The binder covered a stretch of strands and loops on an S1 motif domain-containing protein from Embleya, a surface where exposed aromatic and aliphatic side chains lay among charged ones. The starting design was a three-helix minibinder of 86 residues.

Target sequence: MTGHNREEISEATRLHVLRGLRRGEIRTGIVSAIVNFGVFVDIGGVDGVISVAELTWKHVSHPSEIASVGDELSVEILDVDLDRQRVSLSLKALLPDPWQEFAATHTRGRTLSGLVTKVVPFGAFVRIADGIEGLLHNVELPEHAADAPDSIRREGDVLRVEILDMDPVRRRVALTLPGTPGPTSAGDAQPR

Starting binder: MRRELWRILTLADLLKEMFEEDPDYAIEDFKDPEEREEGKKEFKKRLKEIKKMVKKLEDGDDEDPDEYSDDLRDWYDFYRYWQLAR

Here is the predicted structure of the unmutated complex.
């Protein structure tokens, strides 16, 4: 009846389970805890962690929007760190990457409605599709709004934006405000 | 260590690694020099705060776990938006 025997056996068992896990494997587990920055999942004798970055391609306000304690999840193993006895997991790795569909159906010059999700000193982030955010940089604002950018975009605003550029490698979209509509911009009709 | 604190330490350690290993705080990735300097300062400040939290948790300091989780989320949101900015 010695407590050190239980701890030594428990650690040896955990290390044995950890050594049997490999990056890229899909495992089933049960959600054991949810906190603001992540979800913990019991994957057969060890807890793994899904950080908020790995839950879904979409923005979530709290991981409880995606999971509840007791849920059974399929997860992909991202990393096994034996020194820290940590298993990093991903739920979003099992979901379609929204960038592929977005890039196939959108191009520079396309005008979209978007939701301002965050304002920062150099611009505003705008959600233009599920899982896709772009940056409306302050340099894209009209001169009359330069002193009061909040007059034309605040968090929660829905506004029309135009795709200025897309970087599929970095999954980044640069946005601008829509230009002059239709043929009245014919003065700029010289091709570049 | 209590299970709640172990979970927060695990997440804090993951966030620390994200900051330390992220090539996006390399100076050449920002196009505007002023934005580069501001981002670099903010990354260093937040990484220092994360390292302090990890050390406190490793030493068994058991402050309010909910506040730690909120701090980690705020730091991740900064990290994500600055990465999207480039």
């Amino acid at each position: 009846m010695t407590g050190h025997n239980r701890e030594e056996i428990s650690e040896a068992t955990r290390l044995h389970v950890l050594r049997g896990l490999r990056r890229g494997e899909i495992r089933t587990g049960i959600v054991s805890a949810i906190v603001n920055f992540g979800v913990f999942v019991d994957i057969g004798g060890v807890d793994g962690v899904i950080s908020v970055a790995e839950l879904t391609w979409k923005h979530v306000s709290h991981p409880s929007e995606i999971a509840s304690v007791g849920d059974e999840l399929s997860v992909e193993i991202l990393d096994v760190d034996l020194d820290r006895q940590r298993v990093s997991l991903s739920l979003k790795a099992l979901l379609p990457d929204p960038w592929q569909e977005f890039a196939a159906t959108h191009t520079r010059g396309r005008t979209l409605s978007g939701l301002v999700t965050k304002v920062v000193p150099f611009g505003a982030f705008v959600r233009i599709a599920d899982g896709i955010e772009g940056l409306l940089h302050n340099v894209e604002l009209p001169e009359h709004a330069a002193d009061a950018p909040d007059s034309i975009r605040r968090e929660g605003d829905v506004l029309r934006v135009e795709i200025l550029d897309m970087d599929p490698v970095r999954r980044r979209v640069a946005l601008t405000l829509p230009g002059t509509p239709g043929p009245t911009s014919a003065g700029d009709a010289q091709p570049r | 260590m209590r299970r709640e604190l172990w979970r927060i330490l695990t997440l804090a350690d993951l966030l620390k690694e994200m900051f330390e290993e992220d090539p996006d705080y390399a100076i050449e990735d920002f196009k505007d020099p002023e934005e580069r300097e501001e981002g670099k300062k903010e990354f260093k400040k937040r990484l220092k705060e994360i390292k302090k939290m990890v050390k406190k948790l490793e030493d068994g300091d058991d402050e309010d776990p909910d506040e730690y989780s909120d701090d980690l989320r705020d730091w991740y949101d900064f990290y994500r938006y600055w990465q999207l900015a480039r």

Every structure and outcome described here was computed, and none was measured. Each mutant was compared with the parent sequence, meaning the best design up to that point. Mutations always refer to the binder, and target residues are marked as such.

## Mutant 1: positions 14, 17, 73 and 86

Leu14 to Met, Glu17 to Asn, Arg73 to Glu and Arg86 to Gln were together predicted to be severely damaging. No reliable bound arrangement emerged. In the parent sequence, Glu17 had formed salt bridges with target Arg84 and Arg86, and Arg73 had hydrogen-bonded to the backbone of target Asn36, Val60 and Ser61. Asparagine lacks the charge for the first job and glutamate the donors for the second, though no single mutation could be blamed.

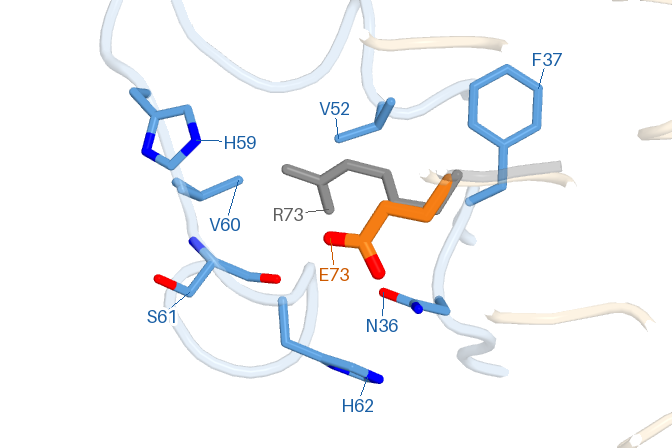
Arg73 to Glu, overlaid on the parent's pose near target Asn36, Val60 and Ser61, with the old side chain gray, the new one orange and target residues blue. Each close-up shows one of several predicted models, with close polar atoms joined by dashes; the text counts only contacts that most of the models share.

## Mutant 2: position 80

Arg80 to Leu was predicted to diminish binding. The arginine, on the third helix, had made a salt bridge with target Glu133, whereas leucine found no lasting partner. Nearby Trp82 also lost touch with target Phe122. A hydrocarbon side chain seemed a poor match for this polar spot.

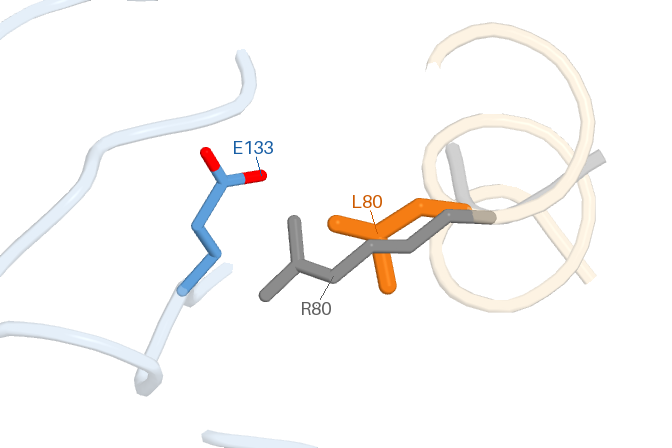
Arg80 to Leu beside target Glu133.

## Mutant 3: position 14

With Leu14 to Ile, the modelled interface improved. Both isomers rested against target Val49 and Arg86, so the branching of isoleucine may simply have fitted that space better. Elsewhere, Arg73 gained a hydrogen bond to target Asn36, and Glu17 no longer sat close to the like charge of target Asp81. This mutant became the parent sequence.

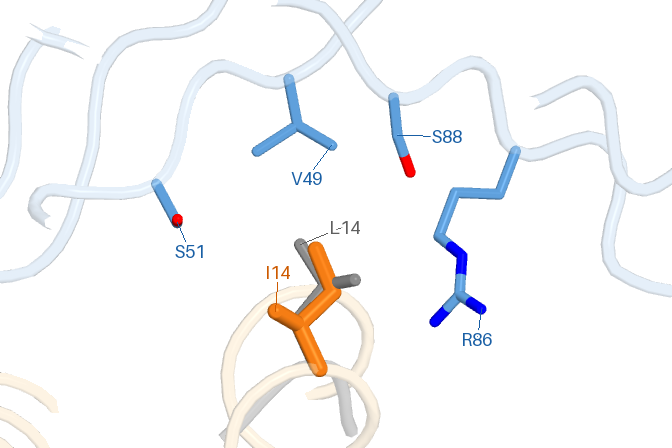
Leu14 to Ile with target Val49, Ser51 and Arg86.

## Mutant 4: positions 11, 17, 80 and 86

The combination of Leu11 to Gln, Glu17 to Arg, Arg80 to Met and Arg86 to Pro was predicted to diminish binding sharply, and it could not be placed with confidence. Leu11 had nestled among target Phe37, Gly38, Phe40, Val49 and Ser51, a largely nonpolar setting unlikely to welcome an amide. The mutations also removed the charges that had paired position 17 with target Arg86 and position 80 with target Glu133.

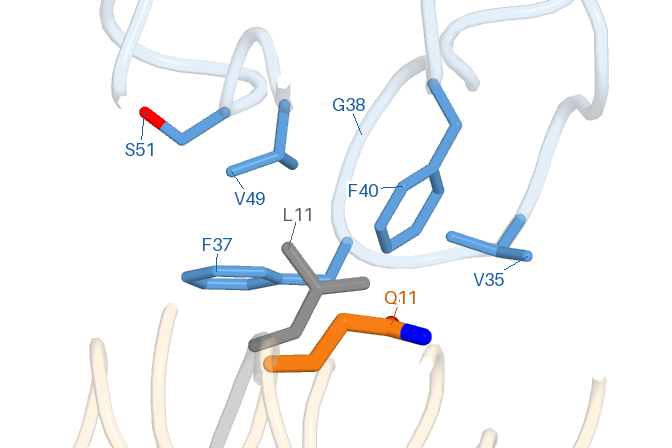
Leu11 to Gln among target Phe37, Phe40 and Val49.

## Mutant 5: positions 7, 11, 83 and 86

After Arg7 to Phe, Leu11 to Thr, Gln83 to Lys and Arg86 to Tyr, the modelled interface deteriorated greatly. Phe7 still lay against target Ala33 and Phe40, Lys83 and Tyr86 kept their backbone hydrogen bonds to target Arg172, and Tyr86 reached target Phe122. The smaller Thr11, however, lost target Gly38, Val49 and Ser51. An underfilled hydrophobic patch was a plausible cause, although it was not tested alone.

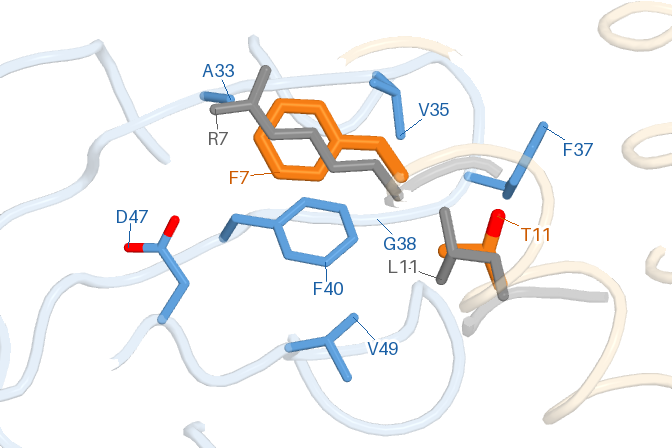
Leu11 to Thr and Arg7 to Phe with target Ala33, Phe37, Phe40 and Val49.

## Mutant 6: position 80

Arg80 to Glu was predicted to be damaging. Glutamate hydrogen-bonded to target His59, but the salt bridge with target Glu133 was gone, as was a hydrogen bond from Arg73 to target Asn36. Taken with the leucine mutant, this suggested that position 80 needed a positive charge, and that polarity alone was insufficient.

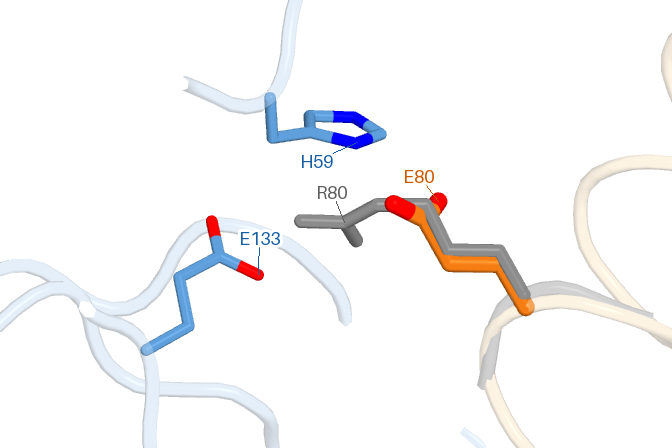
Arg80 to Glu with target His59 and Glu133.

## Mutant 7: position 69

Ser69 to Asn was predicted to be tolerated. Like serine, asparagine hydrogen-bonded to the backbone of target Asn36, and it added packing and further hydrogen bonding with that residue. Arg73 meanwhile lost a hydrogen bond to the same partner, so the changes may have cancelled. The parent sequence kept its serine.

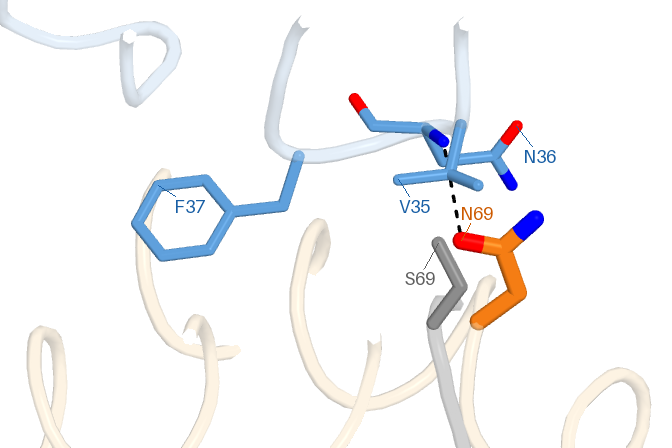
Ser69 to Asn beside target Asn36 and Phe37.

## Mutant 8: position 76

Tyr76 to His made the modelled interface deteriorate steeply. Both rings, on the third helix, touched target Phe37, Val52 and Ala53, so the contacts alone did not explain the drop. Histidine is smaller and more polar, and probably covered these nonpolar side chains less well.

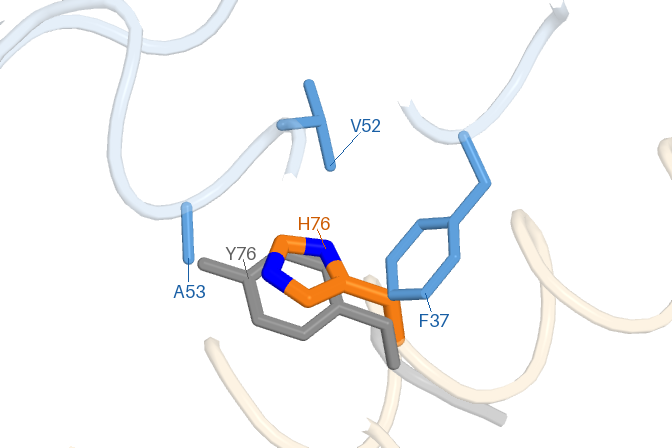
Tyr76 to His against target Phe37, Val52 and Ala53.

## Mutant 9: positions 4, 31, 73 and 86

Glu4 to Leu, Lys31 to Arg, Arg73 to Met and Arg86 to Val left predicted binding about level. Met73 gave up the arginine's hydrogen bonds but lay against target Asn36, Phe37 and Val52. Arg31 found a salt bridge with target Glu140, Leu4 grazed target Val35, and Val86 leaned on target Arg172. Against these gains, Arg3 lost its salt bridge with target Asp47. The set was not carried forward.

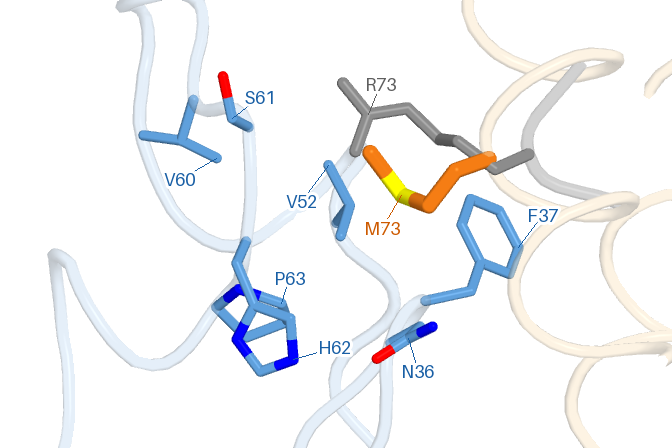
Arg73 to Met with target Asn36, Phe37 and Val52.

## Mutant 10: positions 10, 13, 70 and 73

Thr10 to Ile, Asp13 to Glu, Asp70 to Lys and Arg73 to Met were jointly predicted to boost binding. Ile10 offered a more hydrophobic surface to the threonine's old neighbours, target Phe40, Val49 and Arg86. The longer Glu13 reached both target Arg84 and Arg86, where the parent's aspartate had paired only with the former.

On the third helix, Lys70 merely brushed target Asn36, to which aspartate had hydrogen-bonded, while Met73 settled against target Asn36, Phe37, Val52 and Ser61. Better nonpolar coverage and charge pairing may both have helped, but the credit could not be divided. All four mutations entered the parent sequence.

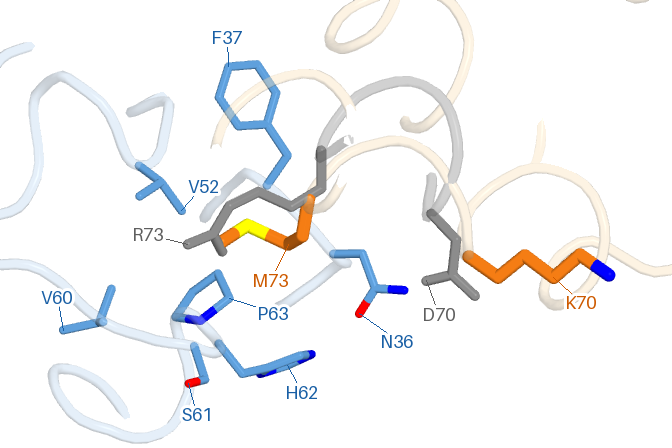
Arg73 to Met and Asp70 to Lys near target Asn36, Phe37, Val52 and Ser61.

## Mutant 11: positions 8, 10, 77 and 81

Ile8 to His, Ile10 to Gln, Asp77 to Leu and Tyr81 to His were predicted to be highly damaging, and the binder shifted on the target. Gln10 lost target Phe40 and Val49, and His8 lost a faint contact with target Val35. Leu77 reached target Ser61, while His81 left target Lys118 and hydrogen-bonded to target His59 and Glu133. These additions apparently could not offset the lost hydrophobic contacts of the first helix.

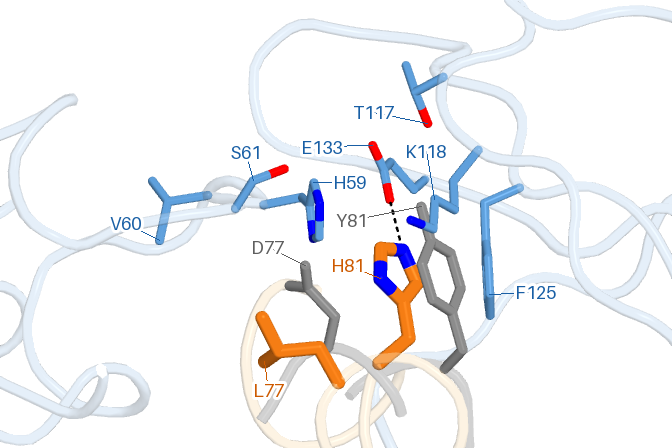
Tyr81 to His and Asp77 to Leu with target His59, Ser61, Phe125 and Glu133.

## Mutant 12: positions 17, 25, 30 and 81

The modelled interface deteriorated markedly with Glu17 to Arg, Tyr25 to Ala, Phe30 to Tyr and Tyr81 to Phe. The binder moved, and Arg17 paired with target Asp79 in place of target Arg86. Ala25 scarcely reached target Arg170, and Tyr30 lost target Phe122. Phe81 left target Lys118 for a broad patch that included target Val120, Phe122 and Leu135, showing that richer packing at one position need not improve the whole.

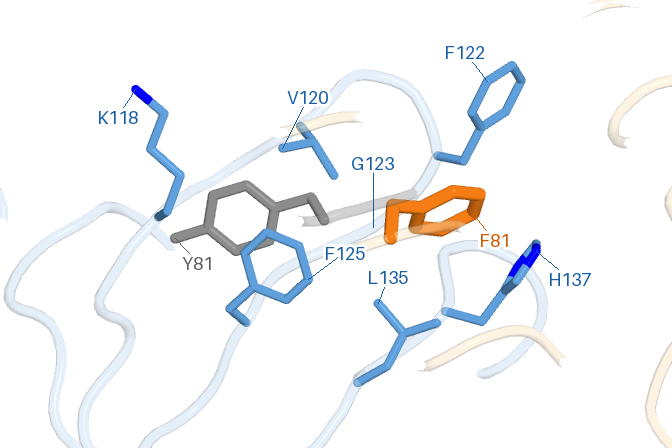
Tyr81 to Phe among target Val120, Phe122, Phe125 and Leu135.

## Mutant 13: position 81

Tyr81 to Asp was predicted to be neutral. Aspartate stayed in touch with target Lys118 and Phe125 and formed a salt bridge with the lysine, which perhaps compensated for the missing ring and for Arg80 losing its hydrogen bond to target His59. The parent sequence retained tyrosine.

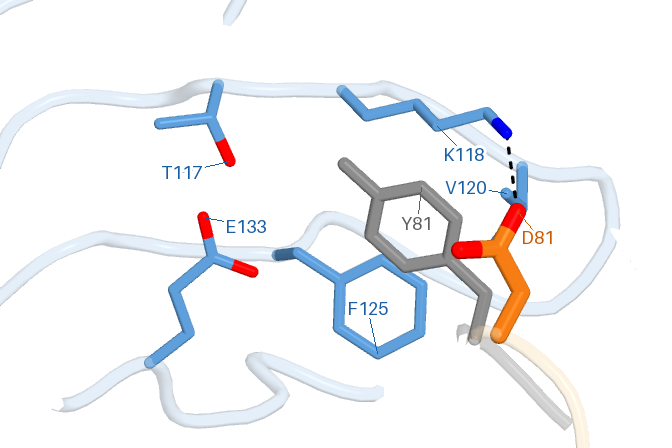
Tyr81 to Asp with target Lys118 and Phe125.

## Mutant 14: positions 8, 13, 15 and 30

Ile8 to Val, Glu13 to Tyr, Leu15 to His and Phe30 to Tyr were predicted to diminish binding drastically. No dependable model of the complex resulted. Tyrosine could not reproduce the salt bridges from Glu13 to target Arg84 and Arg86, and histidine put a polar ring where Leu15 had met target Phe37. Either might have mattered, as might altering Phe30, which had lain against target Phe122.

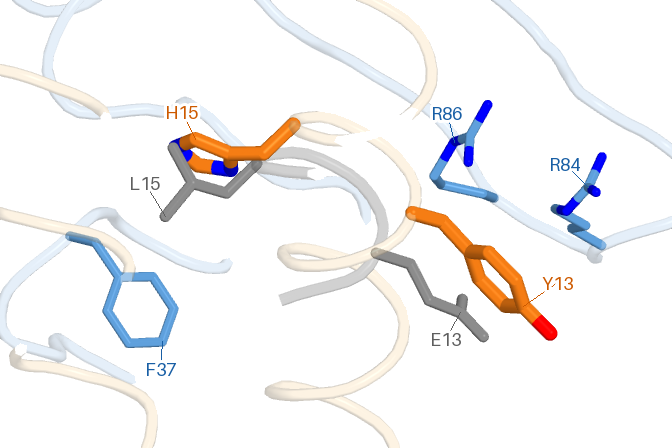
Glu13 to Tyr and Leu15 to His with target Phe37, Arg84 and Arg86.

## Mutant 15: positions 7, 14, 15 and 83

Heavy damage was predicted for Arg7 to Trp, Ile14 to Leu, Leu15 to His and Gln83 to Met, and the binder's placement was again uncertain. Bulky tryptophan may have fitted poorly where Arg7 had stretched over target Ala33, Val35 and Phe40. The mutant also undid the earlier gain at position 14 and shared His15 with the previous one, which made that histidine a suspect without isolating it.

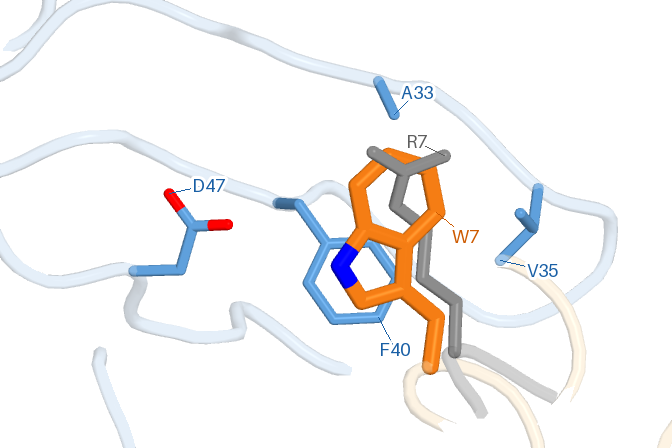
Arg7 to Trp near target Ala33, Val35 and Phe40.

## Mutant 16: position 69

Ser69 to Asn, now in a parent sequence carrying Lys70 and Met73, was predicted to diminish binding. Here the backbone of Ser69 had hydrogen-bonded to target Asn36, while asparagine only rested against it. Leu11 also lost target Val35, and Met73 lost target Ser61. Since the same mutation had been tolerated earlier, its effect seemed to depend on the surrounding residues.

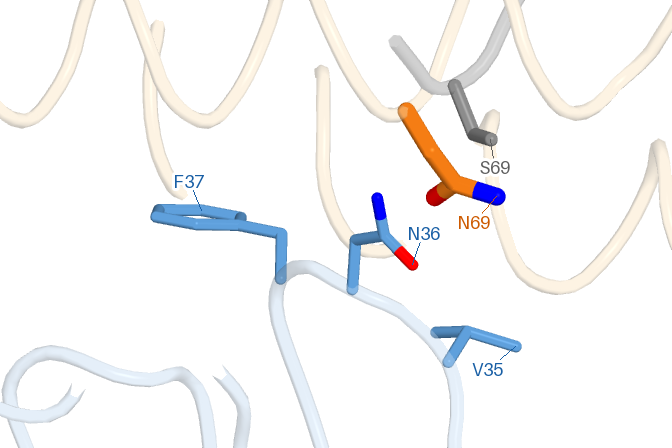
Ser69 to Asn with target Val35, Asn36 and Phe37.

## Mutant 17: position 38

Glu38 to Tyr made little difference to the modelled interface. The glutamate, on the second helix, had no stable partner, whereas the new ring lay against target Pro121 and Phe122. The contacts did not reveal why this packing brought no benefit, and the mutation was not kept.

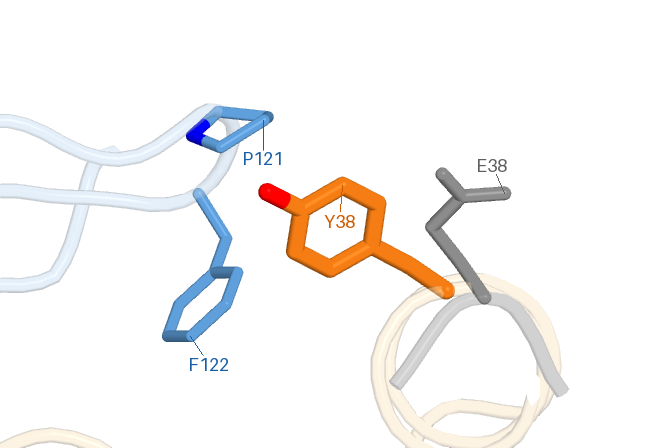
Glu38 to Tyr beside target Pro121 and Phe122.

## Mutant 18: position 83

Gln83 to Lys was predicted to be tolerated. Both residues hydrogen-bonded to target Arg172 through their backbone, which probably explained why the side chain could be exchanged. Tyr81 picked up a hydrogen bond to target Thr117, but the parent sequence stayed as it was.

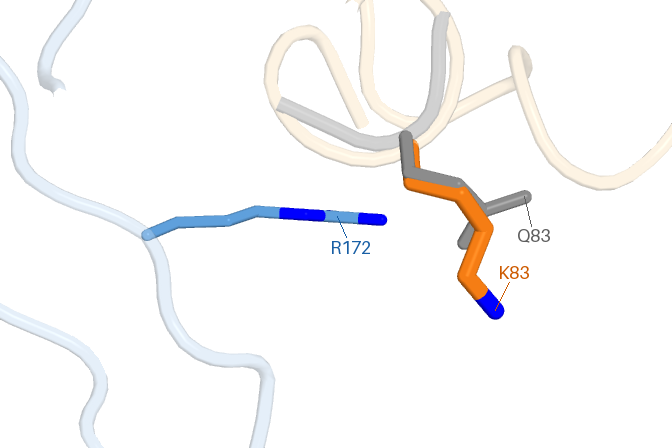
Gln83 to Lys next to target Arg172.

## What this target wants

The best design overall was mutant 10, carrying Thr10 to Ile, Asp13 to Glu, Leu14 to Ile, Asp70 to Lys and Arg73 to Met. Its modelled interface was confidently placed and greatly improved over the start.

Final binder: MRRELWRILILAEILKEMFEEDPDYAIEDFKDPEEREEGKKEFKKRLKEIKKMVKKLEDGDDEDPDEYSKDLMDWYDFYRYWQLAR

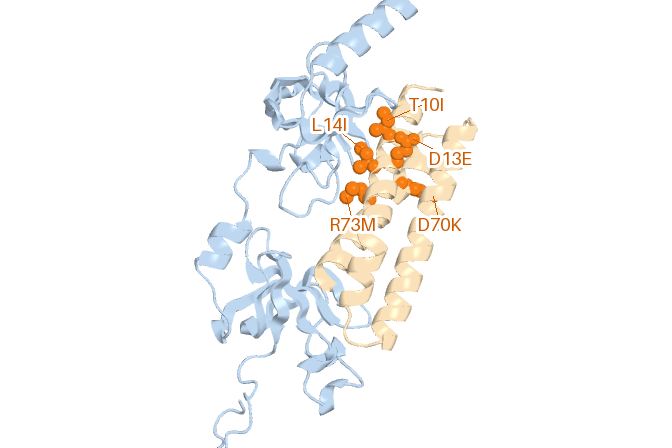
The final complex, with the target pale blue, the binder pale orange and side chains that differ from the start shown as orange spheres.

The predictions favored hydrophobic coverage of target Phe37, Phe40, Val49 and Val52, supplied by Ile10, Leu11, Ile14 and Leu15 on the first helix and Leu72, Met73 and Tyr76 on the third. Single mutations supported isoleucine over leucine at 14 and tyrosine over histidine at 76. Around that core, they favored complementary charges: a positive side chain at 80 for target Glu133 and, on evidence from combined mutations only, acids at 13 and 17 for target Arg84 and Arg86.

Positions 38, 81 and 83 each accepted a substitution without predicted gain, while serine was the safer choice at 69. The models argued against removing the positive charge at 80, against placing arginine at 17, and against small or polar replacements in the hydrophobic core, with the last two warnings resting mostly on mutants that changed several residues at once.